# Designing an antibody Fv against programmed cell death protein 5

The target was programmed cell death protein 5 from Hyalella azteca.

Target sequence: MRSQAQQQEQQERETTKKSIIGQVLSQEAAARLNTICLAKPDKGKQLEAFIINLATSGRLMGKMSEPELISIVEQLNKQTSKNTKVKFDRRRAALDSDSD

Starting Fv, numbered sequentially along each chain: VH: EVQLQESGPSLVKPSQTLSLTCSVTGDSLIFLVISWIRKFPGNKLEYMGYITFFGSTAYHPSLKSRISITRDTSKNQHYLQLSSVTTEDTATYYCANGLLNYWGEGTLVTVSA VL: DIVLTQSPATLSVTPGDSVSLSCRASQSVGINLHWYQQKSHESPRLLIKYRRYLESGIPSRFSGSGSGTDFTLSINSVETEDFGMYFCQQSKEEPSTFGGGTKLEIK

Co-folded model of the target and the binder:
């Protein structure tokens, strides 16, 4: 019962994520994202999550072009080498005791 | 977190150009989209347009011939210009981010002779 | 332009009542429907994004549902701070548009 309700909620969240991606990407950008997902599935999932974060934080507007997607990929790669560790690496630190 | 503040004149004469500035502060300003929204007397909201992090703009079709949204990334300032104003342009003007989850305080602009 | 029609225009309730506010779009907006609250002398505040996702800091008594053309904002057990204007907004097509608003007022 609890597992079925959790599975239904997860399915709805996944459907919403796919709808957001389809709404914020141009056809050319979506094709590029699909190519990335096929060639590097883990990188593709990272990029999708990043795009959804941008959309839900008010940082995307209209349909993203392919050059804009490429610029985002380049920004993500640059920040991975320098600054983006805060979002991903600190999840483990945030699960430590909050008193310490 | 993003903080937004509008500034500019509160009174503009008909036929002049309304010019407003949105000053942006906070962390994480990368990929920021700035939107301009106005609220008319009678509580009607109109989405005027936006400028993306990449410099792309889009404008409400009814305003397209009179509106310009620009920015100066070195100052973290965004600008709204609306030319040839009439009394029907009297409204409270807001800047906000793209999803409209951060808003400035709004500034009332009255167009009157 | 996609027209959003909100109903009722005014809703008078007593604190503790549960209410539903309607937003109807002139054509499908998919999931791209968002809800805002605006109290007197304040800027609008985002409550619900993408029809159902609660914005951070918004009380759980607010919820949203619907898709396509018919959307509902629900407030379970209205509190005194909830009185004010409520607007829906679509982001599916440019120009983005707002509904005319529903005023939630004390009975």
């Amino acid at each position: 019962m609890r597992s079925q309700a959790q599975q239904q909620e997860q399915q709805e969240r996944e459907t919403t994520k796919k709808s957001i991606i389809g709404q914020v990407l141009s056809q050319e950008a979506a094709a590029r994202l699909n190519t990335i997902c096929l060639a590097k599935p883990d990188k593709g999932k990272q990029l999708e999550a990043f795009i959804i974060n941008l959309a839900t934080s008010g940082r995307l507007m209209g349909k993203m072009s392919e050059p804009e997607l490429i610029s985002i990929v380049e920004q993500l790669n640059k920040q991975t080498s320098k600054n983006t560790k805060v979002k991903f690496d600190r999840r483990r630190a945030a699960l430590d005791s909050d008193s310490d | 977190e993003v903080q937004l503040q509008e500034s500019g004149p509160s009174l503009v004469k008909p036929s002049q150009t309304l010019s407003l500035t949105c000053s942006v502060t906070g962390d994480s300003l990368i990929f920021l989209v700035i939107s301009w929204i106005r609220k008319f007397p009678g509580n009607k909201l109109e989405y005027m347009g936006y400028i993306t992090f990449f410099g792309s703009t889009a404008y409400h079709p009814s305003l397209k011939s009179r509106i310009s949204i620009t920015r100066d990334t070195s100052k973290n300032q965004h600008y709204l210009q609306l030319s040839s104003v009439t009394t029907e342009d009297t409204a409270t003007y807001y800047c906000a981010n793209g999803l409209l989850n951060y808003w400035g305080e709004g500034t009332l602009v009255t167009v009157s002779a | 332009d996609i027209v959003l029609t909100q109903s009722p225009a005014t809703l008078s309730v007593t604190p503790g009542d549960s209410v539903s506010l309607s937003c109807r779009a002139s054509q499908s907006v998919g999931i791209n429907l968002h809800w805002y609250q605006q109290k007197s002398h304040e800027s609008p505040r985002l409550l619900i994004k993408y029809r159902r996702y609660l914005e951070s800091g918004i009380p759980s008594r607010f919820s949203g549902s619907g898709s396509g053309t018919d959307f509902t904002l629900s407030i379970n057990s209205v509190e005194t701070e909830d009185f004010g204007m409520y607007f829906c907004q679509q982001s599916k097509e440019e120009p983005s548009t707002f509904g005319g608003g529903t005023k939630l007022e004390i009975k």

Every structure and outcome described here came from comparing computer predictions, and none was measured.

## The heavy-chain CDR-H2 and CDR-H3 loops

Step 1 introduced heavy-chain G98D in CDR-H3, where the glycine had formed a backbone-to-backbone hydrogen bond with target G58. The variant was predicted to bind much more weakly than the starting design, which remained the baseline. No reliable binding pose emerged. Such a close approach of two backbones probably left little room for a side chain.

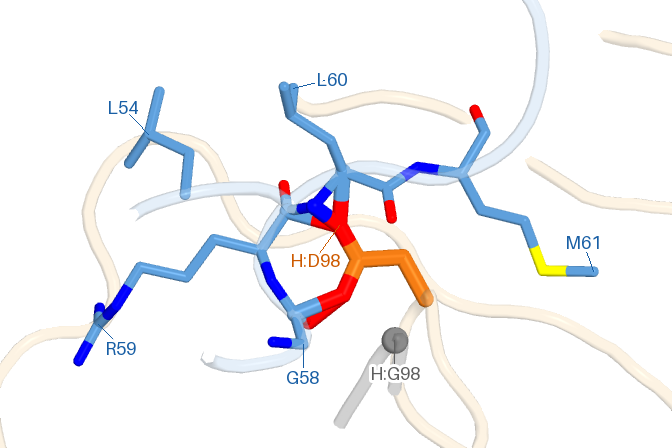
Heavy-chain G98D beside target G58, R59 and M61, with the old side chain gray, the new one orange and target residues blue. Here and below, any dashes link polar atoms that lie close in one sampled model; the discussion ignores those that don't recur across predictions.

Step 2 made heavy-chain F53L, replacing a CDR-H2 phenylalanine that had no consistent contact with the target. Predicted binding was far weaker, with no dependable pose, and the mutation was dropped. The contacts did not explain this, although the ring may have supported the loop's shape.

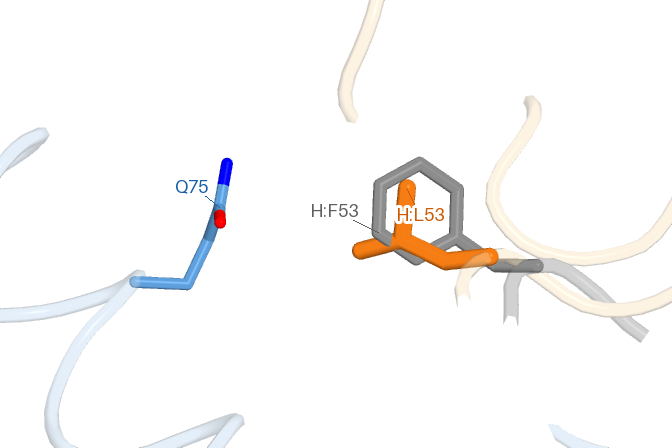
Heavy-chain F53L near target Q75.

In step 3, heavy-chain S56R replaced a CDR-H2 serine that only grazed target E68. This design was predicted to bind more tightly and became the baseline. The arginine formed a salt bridge with target E68 and a hydrogen bond to the backbone of target M61. Its long, positively charged side chain apparently reached partners that serine could not.

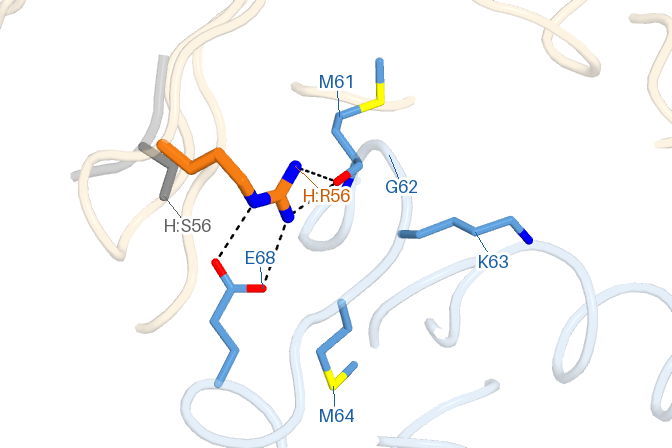
Heavy-chain S56R with target M61, K63 and E68.

Step 4 combined heavy-chain L29F+F54V+G98S with light-chain R51H. Heavy-chain L29 had brushed target R59, F54 had packed against target E68, S71 and I72, and G98 had bonded to target G58. Light-chain R51 had formed a salt bridge with target E12. The combination was predicted to bind much more weakly and was discarded.

Heavy-chain F29 gained packing on target L54 and R59, and S98 on target M61, but V54 retained only target E68. The salt bridge at light-chain position 51 vanished, as did backbone hydrogen bonds from heavy-chain positions 28, 30 and 98. These losses probably outweighed the new packing, though no single mutation could be blamed.

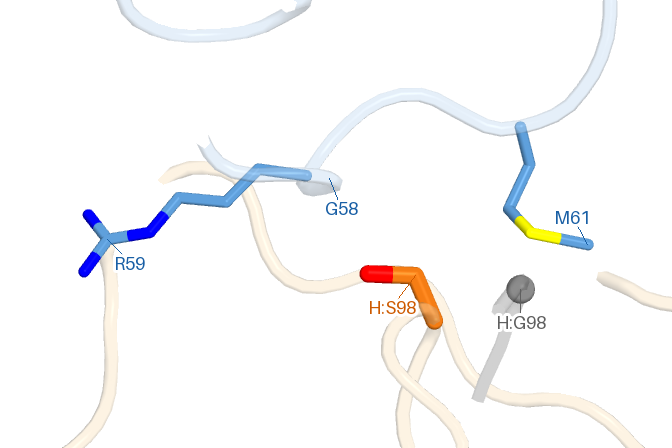
Heavy-chain G98S with target G58, R59 and M61.

## CDR-H1 and its neighbors

Step 5 joined heavy-chain F31L to light-chain K49A+Y53R+S91P. Heavy-chain F31 had nestled among target F50, L54, R59, I72 and Q75. In the light chain, Y53 had packed against and hydrogen-bonded to target T16, while K49 and S91 had lightly touched target T56 and Q23, respectively. The model predicted weaker binding, so the baseline stood.

Heavy-chain L31 reached only target L54 and R59. Light-chain R53 merely skimmed target T56, A49 and P91 made no lasting contact, and R52 lost its salt bridge to target E9. Removing two aromatic rings plausibly thinned the interface, but the four effects were not separated.

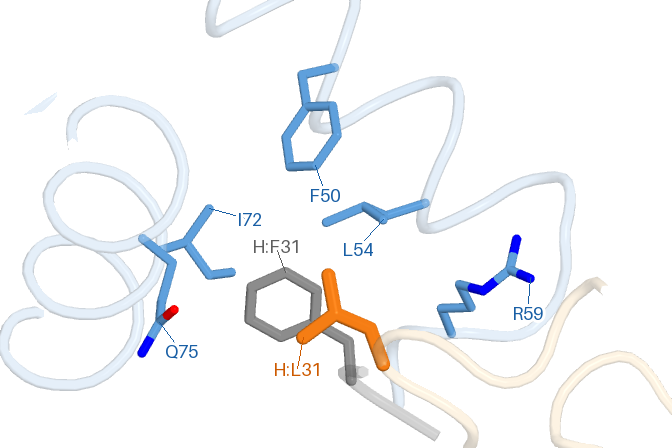
Heavy-chain F31L among target F50, L54, R59, I72 and Q75.

Step 6 altered CDR-H1 with heavy-chain S28D+I30E+F31Y+V33M. S28 and I30 had made backbone hydrogen bonds to target R59, and I30 had also touched target Q75. F31 had occupied the patch around target F50 and L54, and V33 had lain against target R59, L60 and M61. The variant was predicted to bind more tightly, and all four mutations entered the baseline.

Both backbone bonds survived, and heavy-chain E30 added a salt bridge with target K87. Y31 kept a ring against target F50 and L54 and gained a hydrogen bond to target Q75, while M33 covered the same residues as valine. Acidic groups near basic target residues and the tyrosine hydroxyl may each have helped, but the gain belonged to the set.

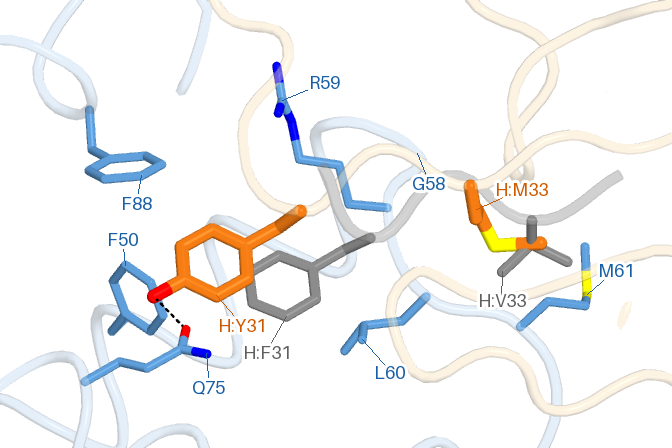
Heavy-chain F31Y+V33M with target F50, R59, L60, M61 and Q75.

Step 7 tested heavy-chain M33D, exchanging the methionine that rested on target R59, L60 and M61 for a short acid. Weaker binding was predicted, and methionine stayed. The aspartate made hydrogen bonds to the backbone of target R59 and M61, but the pose shifted. Heavy-chain F54, N97 and L99 lost their contacts with target I72, S57 and T56, respectively. The new local bonds apparently did not repay the disruption elsewhere.

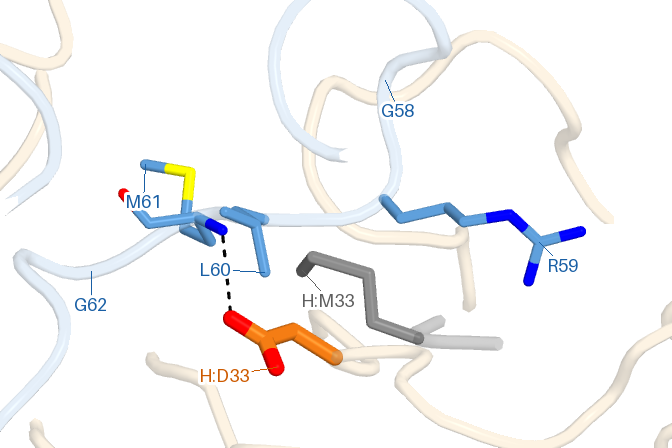
Heavy-chain M33D along target residues G58 to G62.

In step 8, heavy-chain Y50P replaced a CDR-H2 tyrosine that packed against target M61. The variant was predicted to bind far more weakly and was set aside. It had no credible pose. Proline removed an aromatic surface well suited to methionine and may also have distorted the backbone.

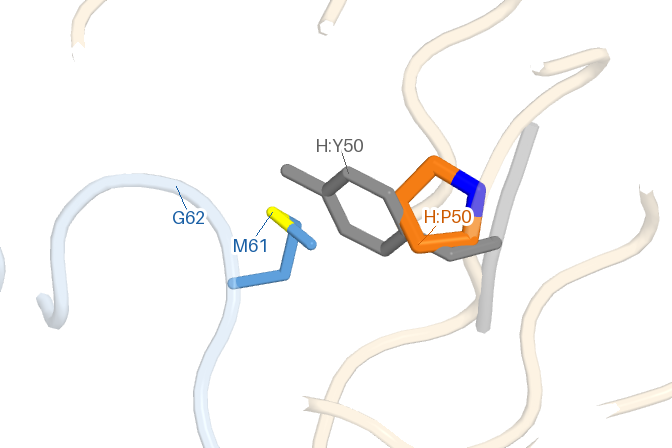
Heavy-chain Y50P near target M61 and G62, with the variant laid onto the earlier design's pose.

Step 9 tried heavy-chain M33L, another replacement for the methionine on target R59, L60 and M61. It was predicted to bind more weakly than the baseline and was not kept. Leucine touched the same three residues, and heavy-chain F53 even gained packing on target L54 and I72, so the contacts offered no clear explanation. The flexible, unbranched methionine may simply have fitted this loop better.

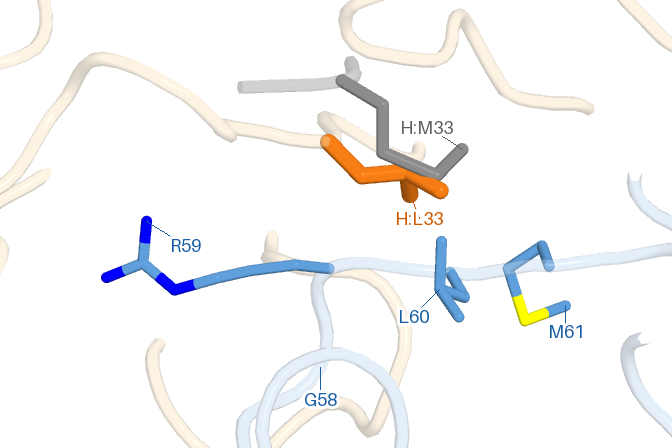
Heavy-chain M33L with target G58, R59, L60 and M61.

Step 10 made heavy-chain L29E, at a leucine with only marginal contact to target R59. Predicted binding became much weaker, and leucine was retained. The glutamate just reached target K87, while its heavy-chain neighbors D28 and E30 lost their backbone bonds to target R59. The same bonds had disappeared in the variant containing L29F, suggesting that leucine held CDR-H1 in shape.

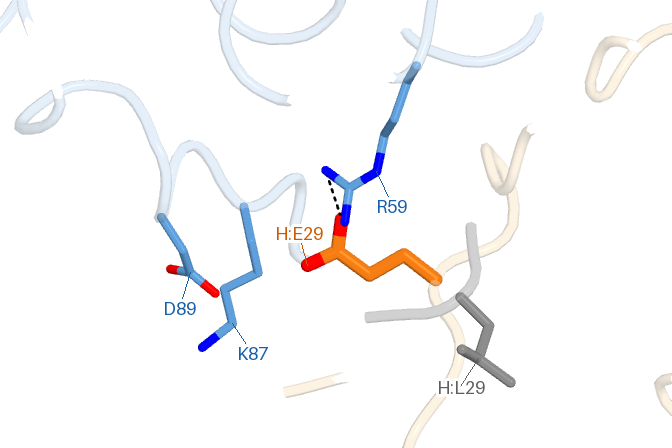
Heavy-chain L29E near target R59, K87 and D89.

## CDR-H3 and CDR-L1 against the target helices

In step 11, heavy-chain L99V shortened a CDR-H3 side chain that packed against target T56. This variant was predicted to bind more weakly, leaving the baseline unchanged. Valine made only glancing contact with target A55 and was probably too short to fill the space.

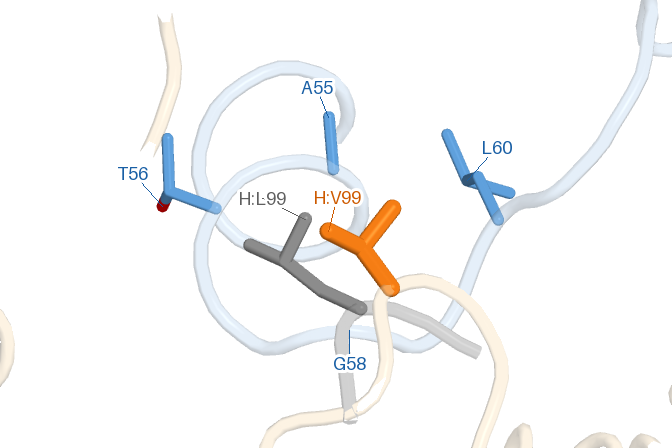
Heavy-chain L99V beside target A55 and T56.

Step 12 introduced light-chain N32F in CDR-L1, where asparagine had hydrogen-bonded to and packed against target Q23. Tighter binding was predicted, and the variant became the baseline. The phenylalanine spread across target S19, I20 and Q23. Covering this stretch of helix, including the nonpolar I20, seemed to be worth more than the lost hydrogen bond.

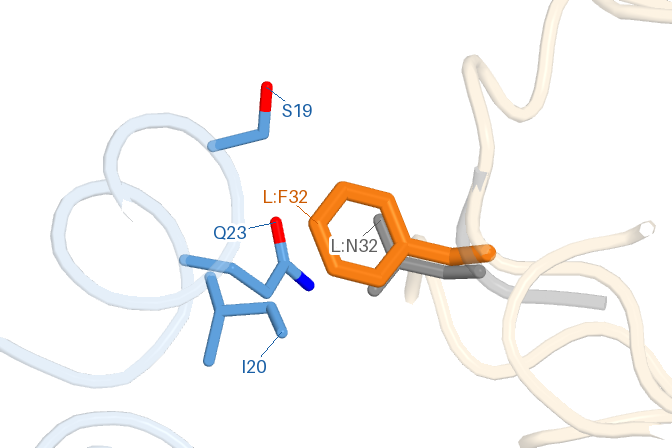
Light-chain N32F with target S19, I20 and Q23.

## Polar and aromatic contacts across both chains

Step 13 combined heavy-chain D28V+F54L+R56K with light-chain S91G. Heavy-chain D28 had held target R59 through a backbone bond and a salt bridge, and F54 had packed on target E68 and I72. R56 had paired with target E68 and bonded to the backbone of target M61 and K63. Light-chain S91 had made a backbone bond to target Q23. The design was predicted to bind much more weakly and was rejected.

The pose moved, leaving heavy-chain V28 and L54 without stable contacts and placing K56 near the like charge of target R59. Light-chain G91 only brushed target G58 and R59. Losing several anchors together probably caused the shift, so lysine's own effect remained unknown.

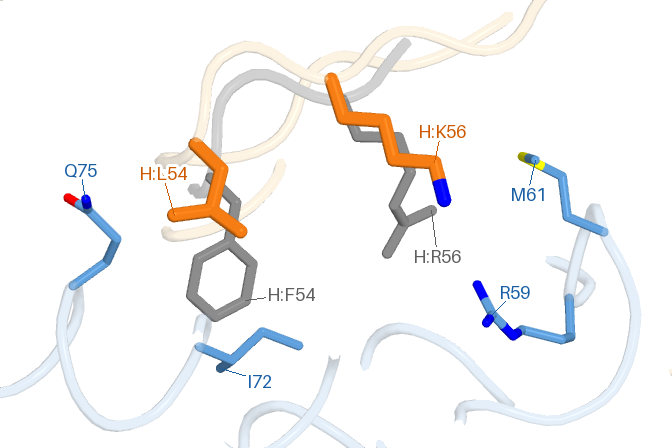
Heavy-chain F54L+R56K with target R59, M61, I72 and Q75, with the old binder laid onto the new pose.

Step 14 paired heavy-chain Y50W+G98R with light-chain Y50L+K92D. Heavy-chain Y50 had packed on target M61, and G98 had bonded to target G58. Light-chain Y50 had rested on target I20 and T56, and K92 had made a backbone bond to target Q23. Far weaker binding was predicted, and none of the mutations was kept. No trustworthy pose was found. Crowding at heavy-chain position 98 would fit the earlier results, but any of the four could have contributed.

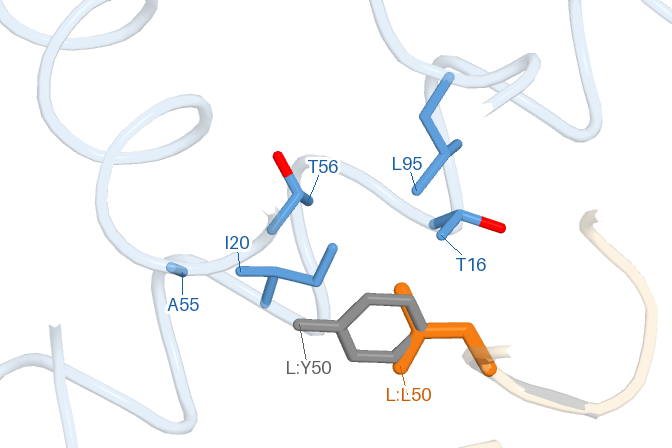
Light-chain Y50L near target T16, I20 and T56, with the variant laid onto the earlier design's pose.

In step 15, heavy-chain D28H replaced the aspartate that held target R59 by both backbone and side chain. The variant was predicted to bind about as tightly as the baseline, which was retained. Histidine kept the backbone hydrogen bond without the salt bridge, suggesting that the charge here added little.

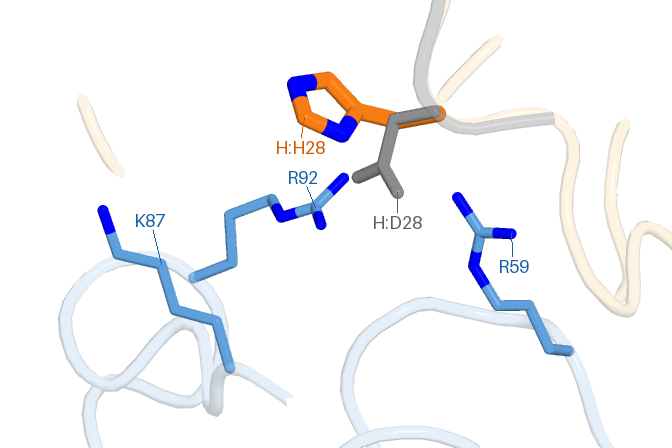
Heavy-chain D28H with target R59, K87 and R92.

Step 16 combined heavy-chain Y50D+F54R with light-chain F32S+S96M. Heavy-chain Y50 had packed against target M61, and F54 against target E68 and I72. Light-chain F32 had covered target S19, I20 and Q23, while S96 had grazed target M61. The variant was predicted to bind much more weakly and was discarded, again without a reliable pose. Trading three aromatic rings for polar groups probably removed too much packing, though their separate roles were unresolved.

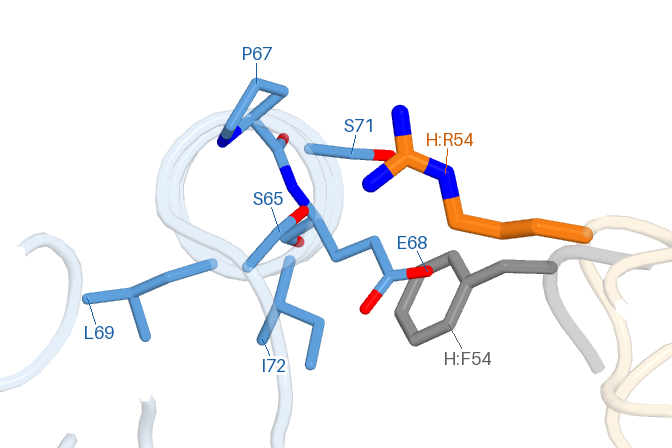
Heavy-chain F54R near target E68, S71 and I72, with the variant laid onto the earlier design's pose.

## The assembled interface

The best design came from step 12 and carried heavy-chain S28D+I30E+F31Y+V33M+S56R with light-chain N32F. It had a confidently modelled interface and was predicted to bind much more tightly than the starting Fv.

Its sequence was: VH: EVQLQESGPSLVKPSQTLSLTCSVTGDDLEYLMISWIRKFPGNKLEYMGYITFFGRTAYHPSLKSRISITRDTSKNQHYLQLSSVTTEDTATYYCANGLLNYWGEGTLVTVSA VL: DIVLTQSPATLSVTPGDSVSLSCRASQSVGIFLHWYQQKSHESPRLLIKYRRYLESGIPSRFSGSGSGTDFTLSINSVETEDFGMYFCQQSKEEPSTFGGGTKLEIK

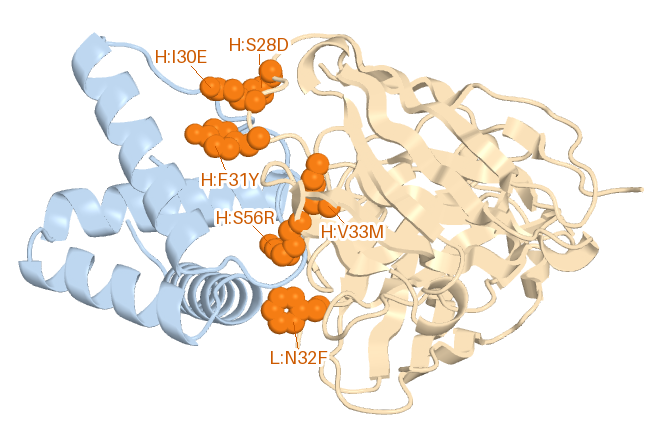
The whole final complex, with the target pale blue, the binder pale orange and side chains that differ from the start as orange spheres.

Around the target loop from G58 to K63, the predictions favored backbone hydrogen bonds from heavy-chain positions 28, 30 and 98, with leucine at 29 and glycine at 98. They also favored heavy-chain M33 and Y50 against target M61, and R56 linking that loop to target E68. On the adjoining helices, the preferred design placed heavy-chain Y31 against target F50, L54 and Q75, F54 against target I72, and L99 against target T56.

Along the target helix from E9 to Q23, the predictions favored aromatic packing by light-chain F32, Y50 and Y53, with R51 and R52 meeting target E9 and E12. Of these, only F32 was tested alone.

The predictions argued against adding a side chain at heavy-chain position 98, placing acids at 29 or 33, shortening L99, or stripping aromatic rings from the interface. They also favored keeping heavy-chain L29 and F53, which made little direct contact but could not be replaced without a large predicted loss of binding in the variants tried.